The target is a DUF3240 domain-containing protein, with this sequence: MIIITKIKFNVTLGLENSNWDLFCIEKELELDFIPDIEDIIEDNGLHFKIESRKFNILERYVTIYLKDYTLINDTVKKDVLKRMEDSGWYYRDPAAYKLLEL

The starting nanobody, numbered sequentially along its chain, is: EVQLVESGGGLVQAGGSLRLSCAASGFTDNNYNAYWYRQAPGKEREWVAAITGSGNKVYADSVKGRFTISRDNSKNTVYLQMNSLKPEDTAVYYCNVGKYLSYSSWEYYWGQGTQVTVSS

Modelled complex:
């Protein structure tokens, strides 16, 4: 029997050229497995390491907190954000993307 | 316990100015992003301005050049200076803060809002 699990990935992006301003970006999907702590998630050419997991037993989903990801300059920022947006990542607060686009 | 309290709203004639304040209590550092939103009767809440922990600022096109967001980290207070006010700026203005804790963990806070009314 295959079990489908709702997963919410959370990652904090750090913008080094803005004195380490921080932003939260999320992705939701369903998987037939639950990645574990220290696993590496590859998504559209990006790699994230799992820091911790939070299981919501009542609503039956898992939030996976990824290790903070550093955007070291504007060129890397634009490339990473494009890849994440193309792969269905979204900002928890829609206004936050305006801060990242600067 | 963190609380956000907006103040400074009121009634003003078109072309006038107001300064809104959002006082945050319970914060121990500057690792937060702050936002001003507004909601007019019968409309969806819309974003107005944002400021980062380091002081980077962005504005909605409808307020650019007229509104200025700022923060005073020594008072944990965020401001919105509103100049050249128009009747279409009439709304309840809300302060919103996203506070980073650690390891992609965030807390989000909303104030109760302050009314701004611009008469022609």
């Amino acid at each position: 029997m295959i079990i489908i699990t709702k997963i919410k990935f959370n990652v904090t992006l750090g913008l080094e050229n803005s004195n380490w301003d921080l932003f939260c970006i999320e992705k939701e999907l369903e998987l037939d497995f639950i990645p574990d702590i220290e696993d590496i998630i590859e998504d559209n050419g990006l790699h994230f390491k799992i820091e911790s997991r939070k299981f919501n037993i009542l609503e039956r989903y898992v939030t996976i907190y990824l290790k903070d990801y550093t955007l070291i300059n504007d060129t890397v920022k634009k490339d990473v954000l494009k890849r994440m947006e193309d792969s269905g990542w979204y900002y928890r607060d829609p206004a936050a993307y305006k801060l990242l686009e600067l | 316990e963190v609380q956000l309290v907006e103040s400074g709203g009121g009634l003003v004639q078109a072309g006038g100015s107001l300064r809104l304040s959002c006082a945050a209590s319970g914060f121990t550092d500057n690792n937060y992003n702050a936002y001003w939103y507004r909601q007019a009767p019968g409309k969806e809440r819309e974003w107005v301005a944002a400021i980062t922990g380091s002081g980077n600022k962005v504005y909605a096109d409808s307020v650019k050049g007229r509104f200025t967001i700022s923060r005073d980290n020594s008072k944990n207070t965020v401001y919105l200076q509103m100049n050249s006010l128009k009747p279409e700026d009439t709304a309840v203005y809300y302060c919103n803060v996203g506070k980073y804790l650690s390891y992609s963990s965030w807390e989000y806070y909303w104030g109760q809002g302050t009314q701004v009314t611009v008469s022609s």

Every structure here is predicted, and each verdict on binding is computed from those structures rather than measured.

For A50T, S54Y and Y103R, the first trial, predicted binding to the target is far lower. In the starting binder, Ala50 rests against target Leu99, Ser54 hydrogen-bonds to target Ser18 and Asp21, and Tyr103 lies against target Glu51. The variant has no reliable pose, so the loss cannot be traced to one mutation.

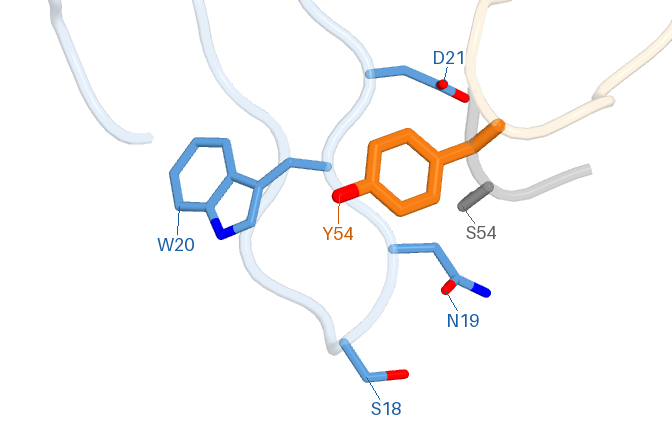
S54Y is shown near target Ser18, Asn19, Trp20 and Asp21, with the old side chain gray, the new one orange and the target blue. In every panel, a dashed line is a polar contact in that particular model; the text follows the consensus of the predictions, so the two can differ.

The combination T52N, Y103S and S104M is predicted to reduce affinity relative to the starting design. Thr52 in CDR2 normally hydrogen-bonds to target Asp21, while Ser104 in CDR3 bonds to target Thr12, Leu66 and Asp68. Methionine has no hydroxyl to sustain that network, but the pose is too uncertain to confirm this explanation.

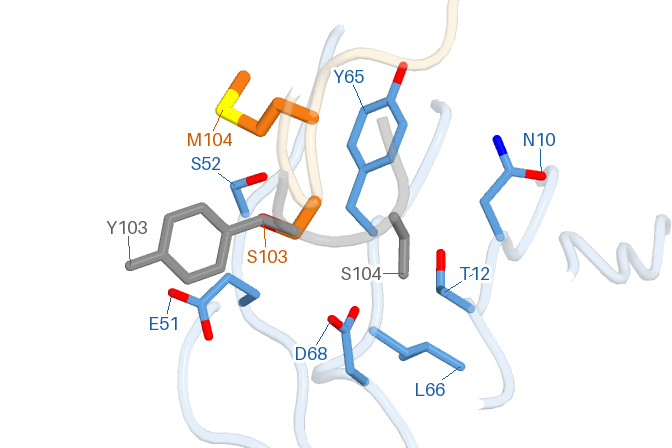
S104M and Y103S are laid onto the earlier pose, near target Thr12, Glu51, Tyr65 and Asp68.

Y103P has essentially no predicted effect on binding. Proline touches target Asp68 instead of Glu51, and neighboring Ser104 loses some contact with the target strand from Asn10 to Thr12. The aromatic ring seems dispensable.

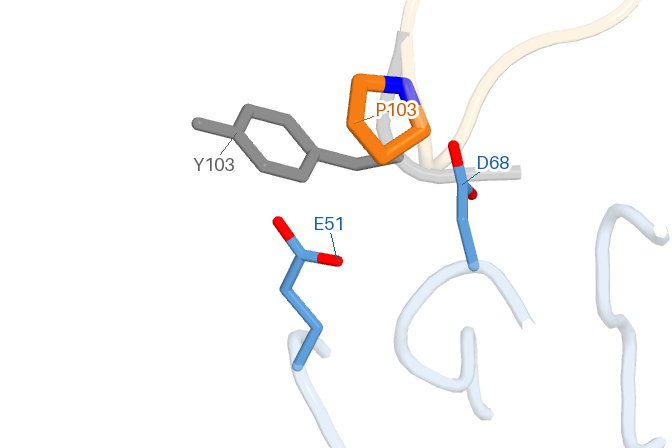
Y103P is shown with target Glu51 and Asp68.

For Y103I, predicted binding is steady. Isoleucine takes over the contact with target Glu51, while binder Ser104 loses a hydrogen bond to target Thr12. Position 103 evidently tolerates quite different shapes.

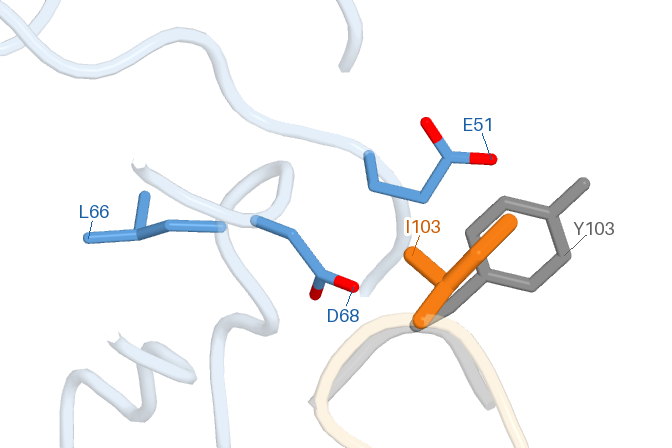
Y103I is shown with target Glu51, Leu66 and Asp68.

Together, Y100R, Y103G and S105G are predicted to preserve affinity. Arg100 replaces tyrosine's hydrogen bond to target Asp68 with a salt bridge. Gly103 gives up target Glu51, Gly105 only grazes target Tyr65, and Ser104 loosens its hold on the strand, so gains and losses may cancel.

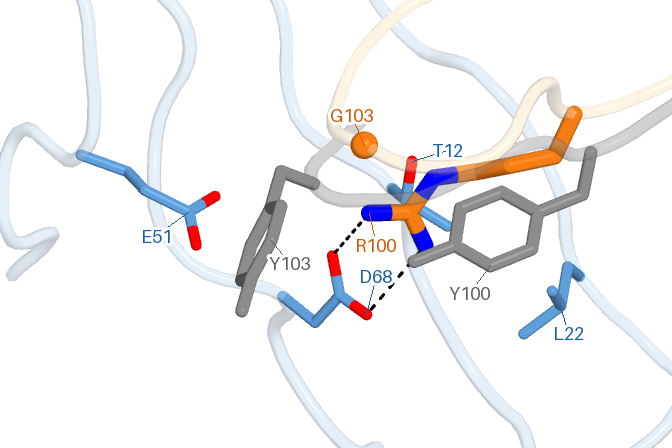
Y100R and Y103G are shown with target Thr12, Leu22, Glu51 and Asp68.

The predicted effect of Y35N, S104N and W106I is neutral. Asn35 in CDR1 loses most of tyrosine's packing against target Asp93, Ala95 and Leu99, and Asn104 keeps only faint contacts. Ile106 preserves tryptophan's hydrophobic contact with target Leu22, Phe23 and Cys24. A new salt bridge from binder Asp61 to target Lys98 may compensate, though the contacts do not fully explain such tolerance.

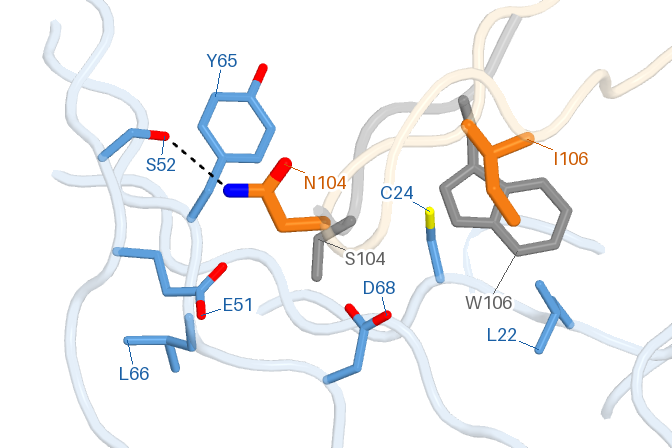
S104N and W106I are shown near target Leu22, Cys24, Tyr65 and Asp68.

For Y100R alone, predicted binding is higher. Arginine stays against target Thr12, gives up tyrosine's contact with Leu22 and forms a salt bridge with Asp68. A positive charge plausibly suits that carboxylate better than a neutral hydroxyl does. The same bridge brought no net gain alongside the two glycines, which suggests that together they offset it. This variant becomes the best design so far.

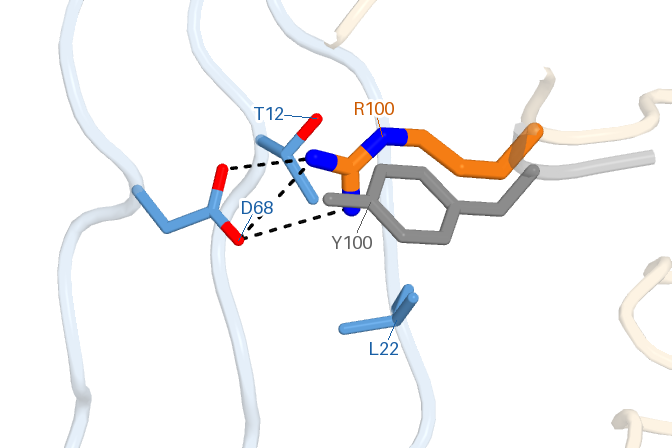
Y100R is shown with target Thr12, Leu22 and Asp68.

A50W, G53H and W106E, compared with the best design so far, are predicted to reduce affinity sharply. No dependable pose emerges. Two small CDR2 residues, beside target Leu99 and Asp21, become bulky, and a charge replaces the ring that covered target Leu22, Phe23 and Cys24. Crowding and the cost of burying a carboxylate are both possible causes.

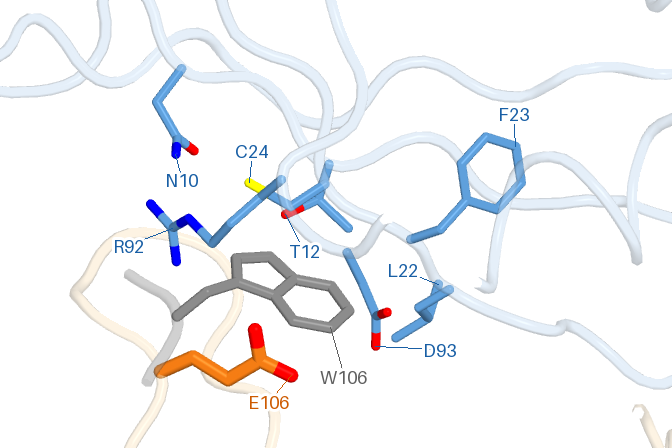
W106E is shown near target Thr12, Leu22, Phe23 and Cys24.

S54Y, N96P and G98D have little net effect on predicted binding. Tyr54 trades serine's side-chain hydrogen bonding for packing against target Asn19, Trp20 and Asp21, keeping its backbone bond to Asp21. In CDR3, Pro96 makes no lasting contact, while Asp98 forms a salt bridge with target Arg92. Tyrosine at 54 can therefore be accommodated, at least in this company.

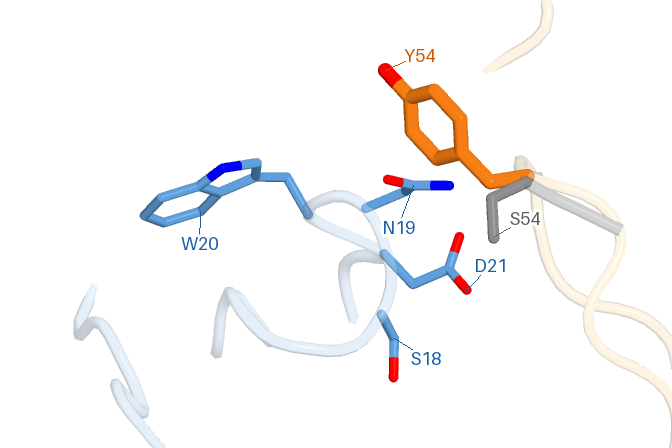
S54Y is shown with target Ser18, Asn19, Trp20 and Asp21.

For T52S, N56S and S105E, predicted binding is higher. Binder Ser52 retains threonine's hydrogen bond to target Asp21, whereas Ser56 loses asparagine's bond to it. Glu105, where serine merely touched target Tyr65, now hydrogen-bonds to that residue and forms a salt bridge with target Lys54. The new charge pair is a likely contributor, although it is not tested alone. All three mutations are carried forward.

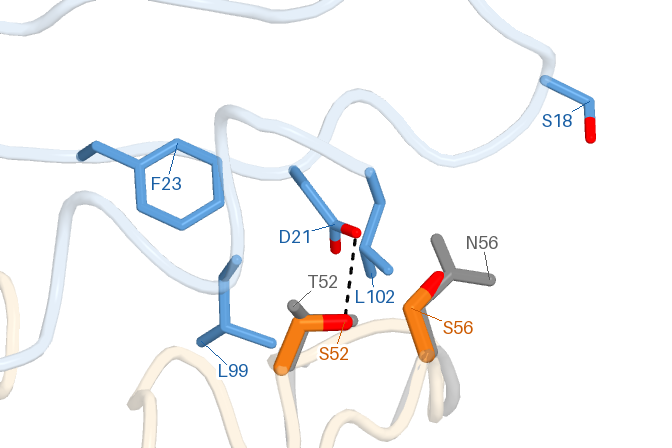
T52S and N56S are shown near target Asp21, Phe23, Leu99 and Leu102.

L101I, S102R and Y103G are predicted to enhance affinity over the best design so far. Positions 101 and 102 make no lasting target contact before or after. Tyr103, by now hydrogen-bonded to the target's Ser52, gives way to a glycine whose backbone bonds to target Thr12, and Ser104 regains close contact with target Asn10, Val11 and Thr12. The loop may settle better against the strand, but the credit belongs to the set, and all three are kept.

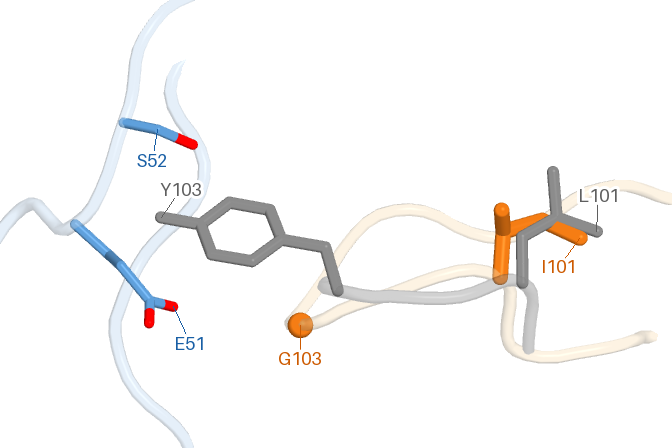
Y103G and L101I are shown with target Glu51 and Ser52.

G53A is neutral for predicted binding. Like glycine, alanine only brushes target Asp21. A few contacts elsewhere lapse, but the extra methyl group seems tolerable, and the best design so far keeps its glycine.

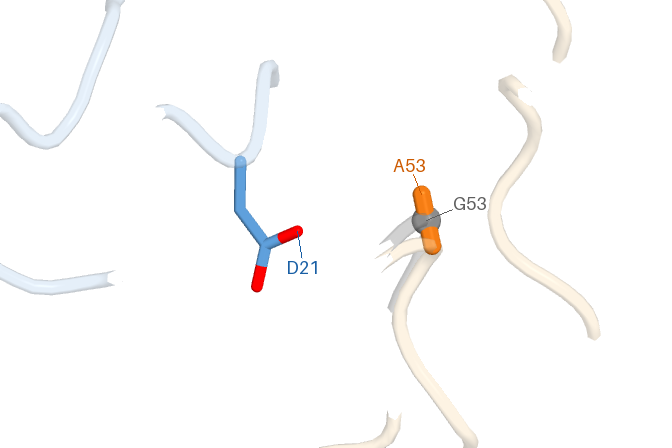
G53A is shown beside target Asp21.

For N30S, G53A and E107A, predicted binding is steady. Binder positions 30 and 107 have no persistent target contact in either form, and Ala53 again just skims target Asp21. Some CDR3 contacts rearrange without apparent benefit.

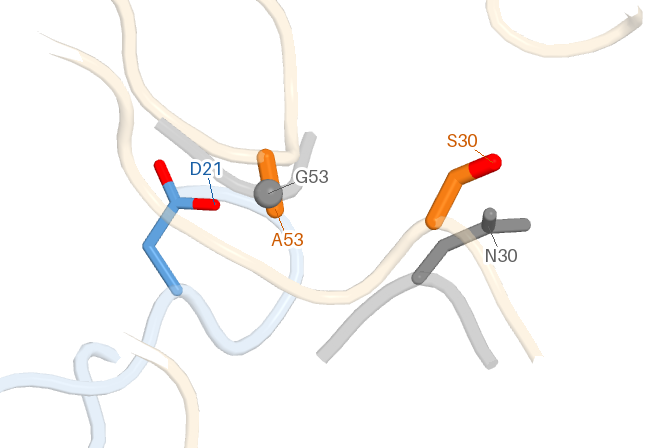
G53A and N30S are shown with target Asp21.

S54Y, R100T and G103N are predicted to weaken binding greatly. This time Tyr54 keeps neither hydrogen bond to target Asp21. Thr100 bonds to target Thr12 but cannot replace arginine's salt bridge to Asp68, and the backbone at 103 switches from target Thr12 to target Ser52. Losing the polar anchors on both aspartates probably contributes.

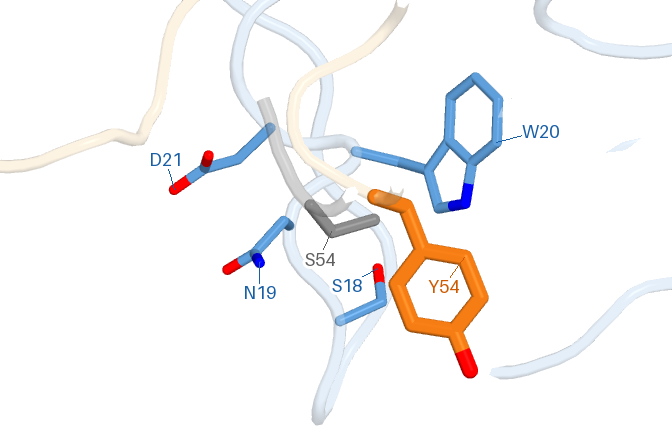
S54Y is shown with target Ser18, Asn19, Trp20 and Asp21.

The predicted effect of S56I, G103Y and E105R is strongly unfavorable. Ile56 gains packing against target Leu102, and Tyr103 touches target Glu51 while keeping the backbone bond to Thr12. Arg105 still meets target Tyr65, but the salt bridge to Lys54 is gone. A positive charge near that lysine is a plausible liability, though its share is not isolated.

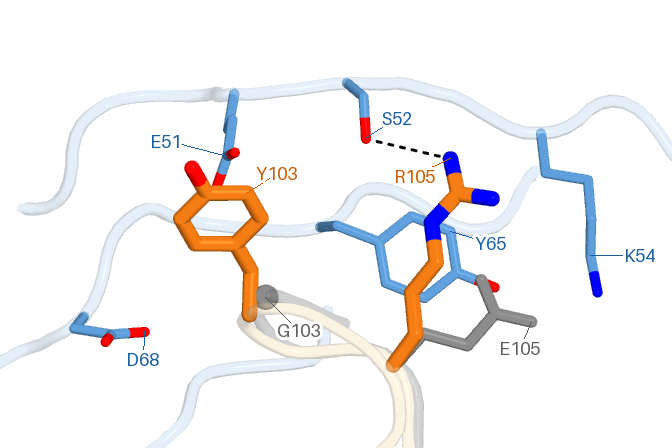
G103Y and E105R are shown near target Glu51, Lys54, Tyr65 and Asp68.

For S52T, G98A and E105P, predicted binding is far lower. No trustworthy pose is available to inspect. Threonine served at 52 in earlier designs, so suspicion falls more on the CDR3 mutations: Ala98 adds bulk near target Asp93, and Pro105 restricts the backbone and removes the charge that paired with target Lys54.

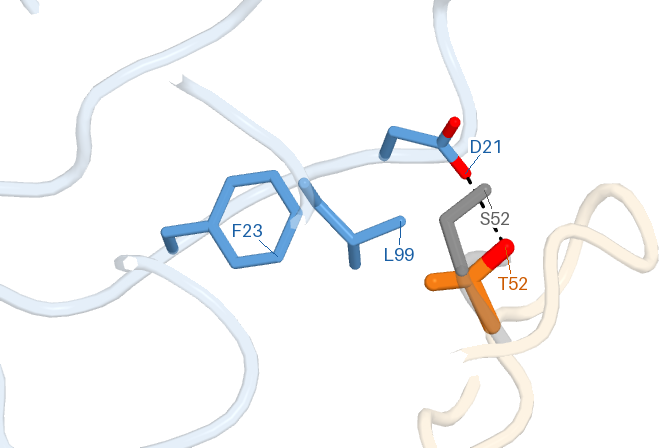
S52T is shown with target Asp21, Phe23 and Leu99.

S54D, compared with the best design so far, is predicted to reduce affinity severely. Both hydrogen bonds from position 54 to target Asp21 vanish, leaving only contact with Asn19. The pose shifts, and binder Asn33 loses its hold on target Leu22, Phe23 and Leu99. Repulsion between the two carboxylates is the likely cause, which would also explain why a larger but neutral tyrosine could be tolerated.

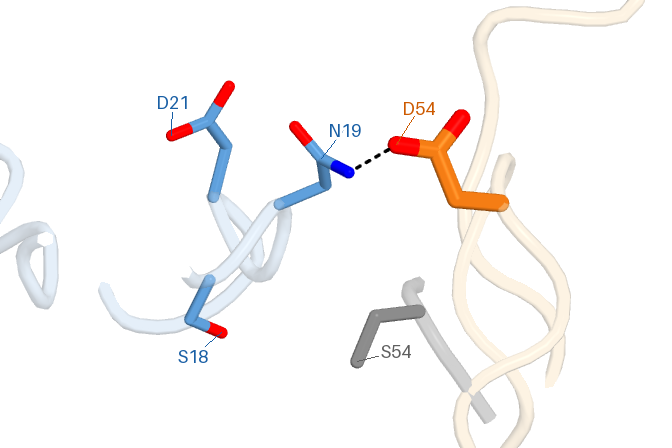
S54D is shown with target Ser18, Asn19 and Asp21.

A50T is strongly unfavorable for predicted binding. Alanine fits against target Leu99, whereas threonine meets Ala95 instead. Binder Asn33 loses contact with target Phe23 and Leu99, and Tyr35 with target Ala96. The branched, polar side chain apparently disturbs a snug fit against the helix, consistent with the large predicted losses in both other variants that enlarge position 50.

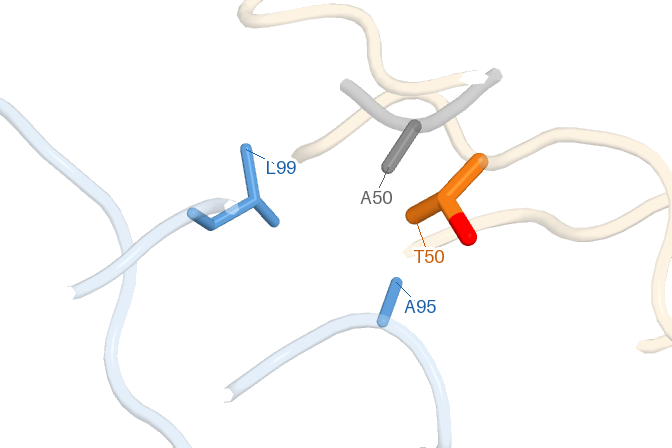
A50T is shown with target Ala95 and Leu99.

The best design overall carries T52S, N56S, Y100R, L101I, S102R, Y103G and S105E. It has a confidently modelled interface and is predicted to bind far better than the starting nanobody.

Its sequence is: EVQLVESGGGLVQAGGSLRLSCAASGFTDNNYNAYWYRQAPGKEREWVAAISGSGSKVYADSVKGRFTISRDNSKNTVYLQMNSLKPEDTAVYYCNVGKRIRGSEWEYYWGQGTQVTVSS

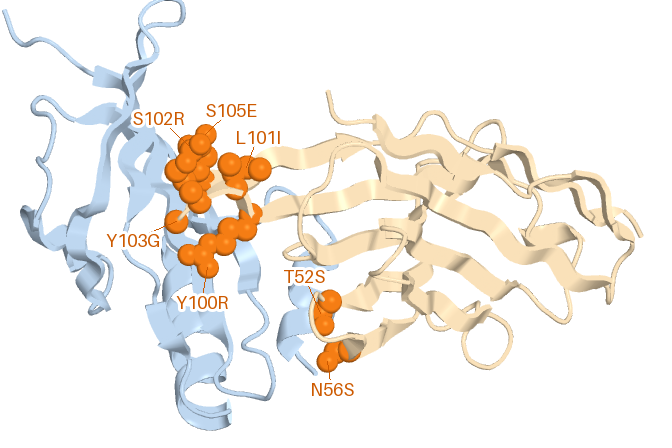
The final complex is shown with the target pale blue, the binder pale orange and the side chains that differ from the start as orange spheres.

Against this target, the predictions favor a close, largely hydrophobic fit to the helix bearing Ala95, Lys98 and Leu99, supplied by binder Tyr35, Trp47, Val58 and a small Ala50. Nearby, binder Asn33 bonds to the backbone of target Leu22, and small hydroxyl side chains at 52 and 54 hydrogen-bond to target Asp21.

In CDR3, they favor complementary charges: arginine at 100 for target Asp68 and, on evidence from combined mutations only, glutamate at 105 for target Lys54. Gly103 and Ser104 hydrogen-bond along the strand at target Thr12, though both positions accept other residues in some settings, and a hydrophobic side chain at 106 covers target Leu22, Phe23 and Cys24.

The clearest things to avoid are added bulk at 50 and a negative charge at 54. More tentatively, the predictions argue against giving up either CDR3 salt bridge or placing a charge on the hydrophobic patch under 106.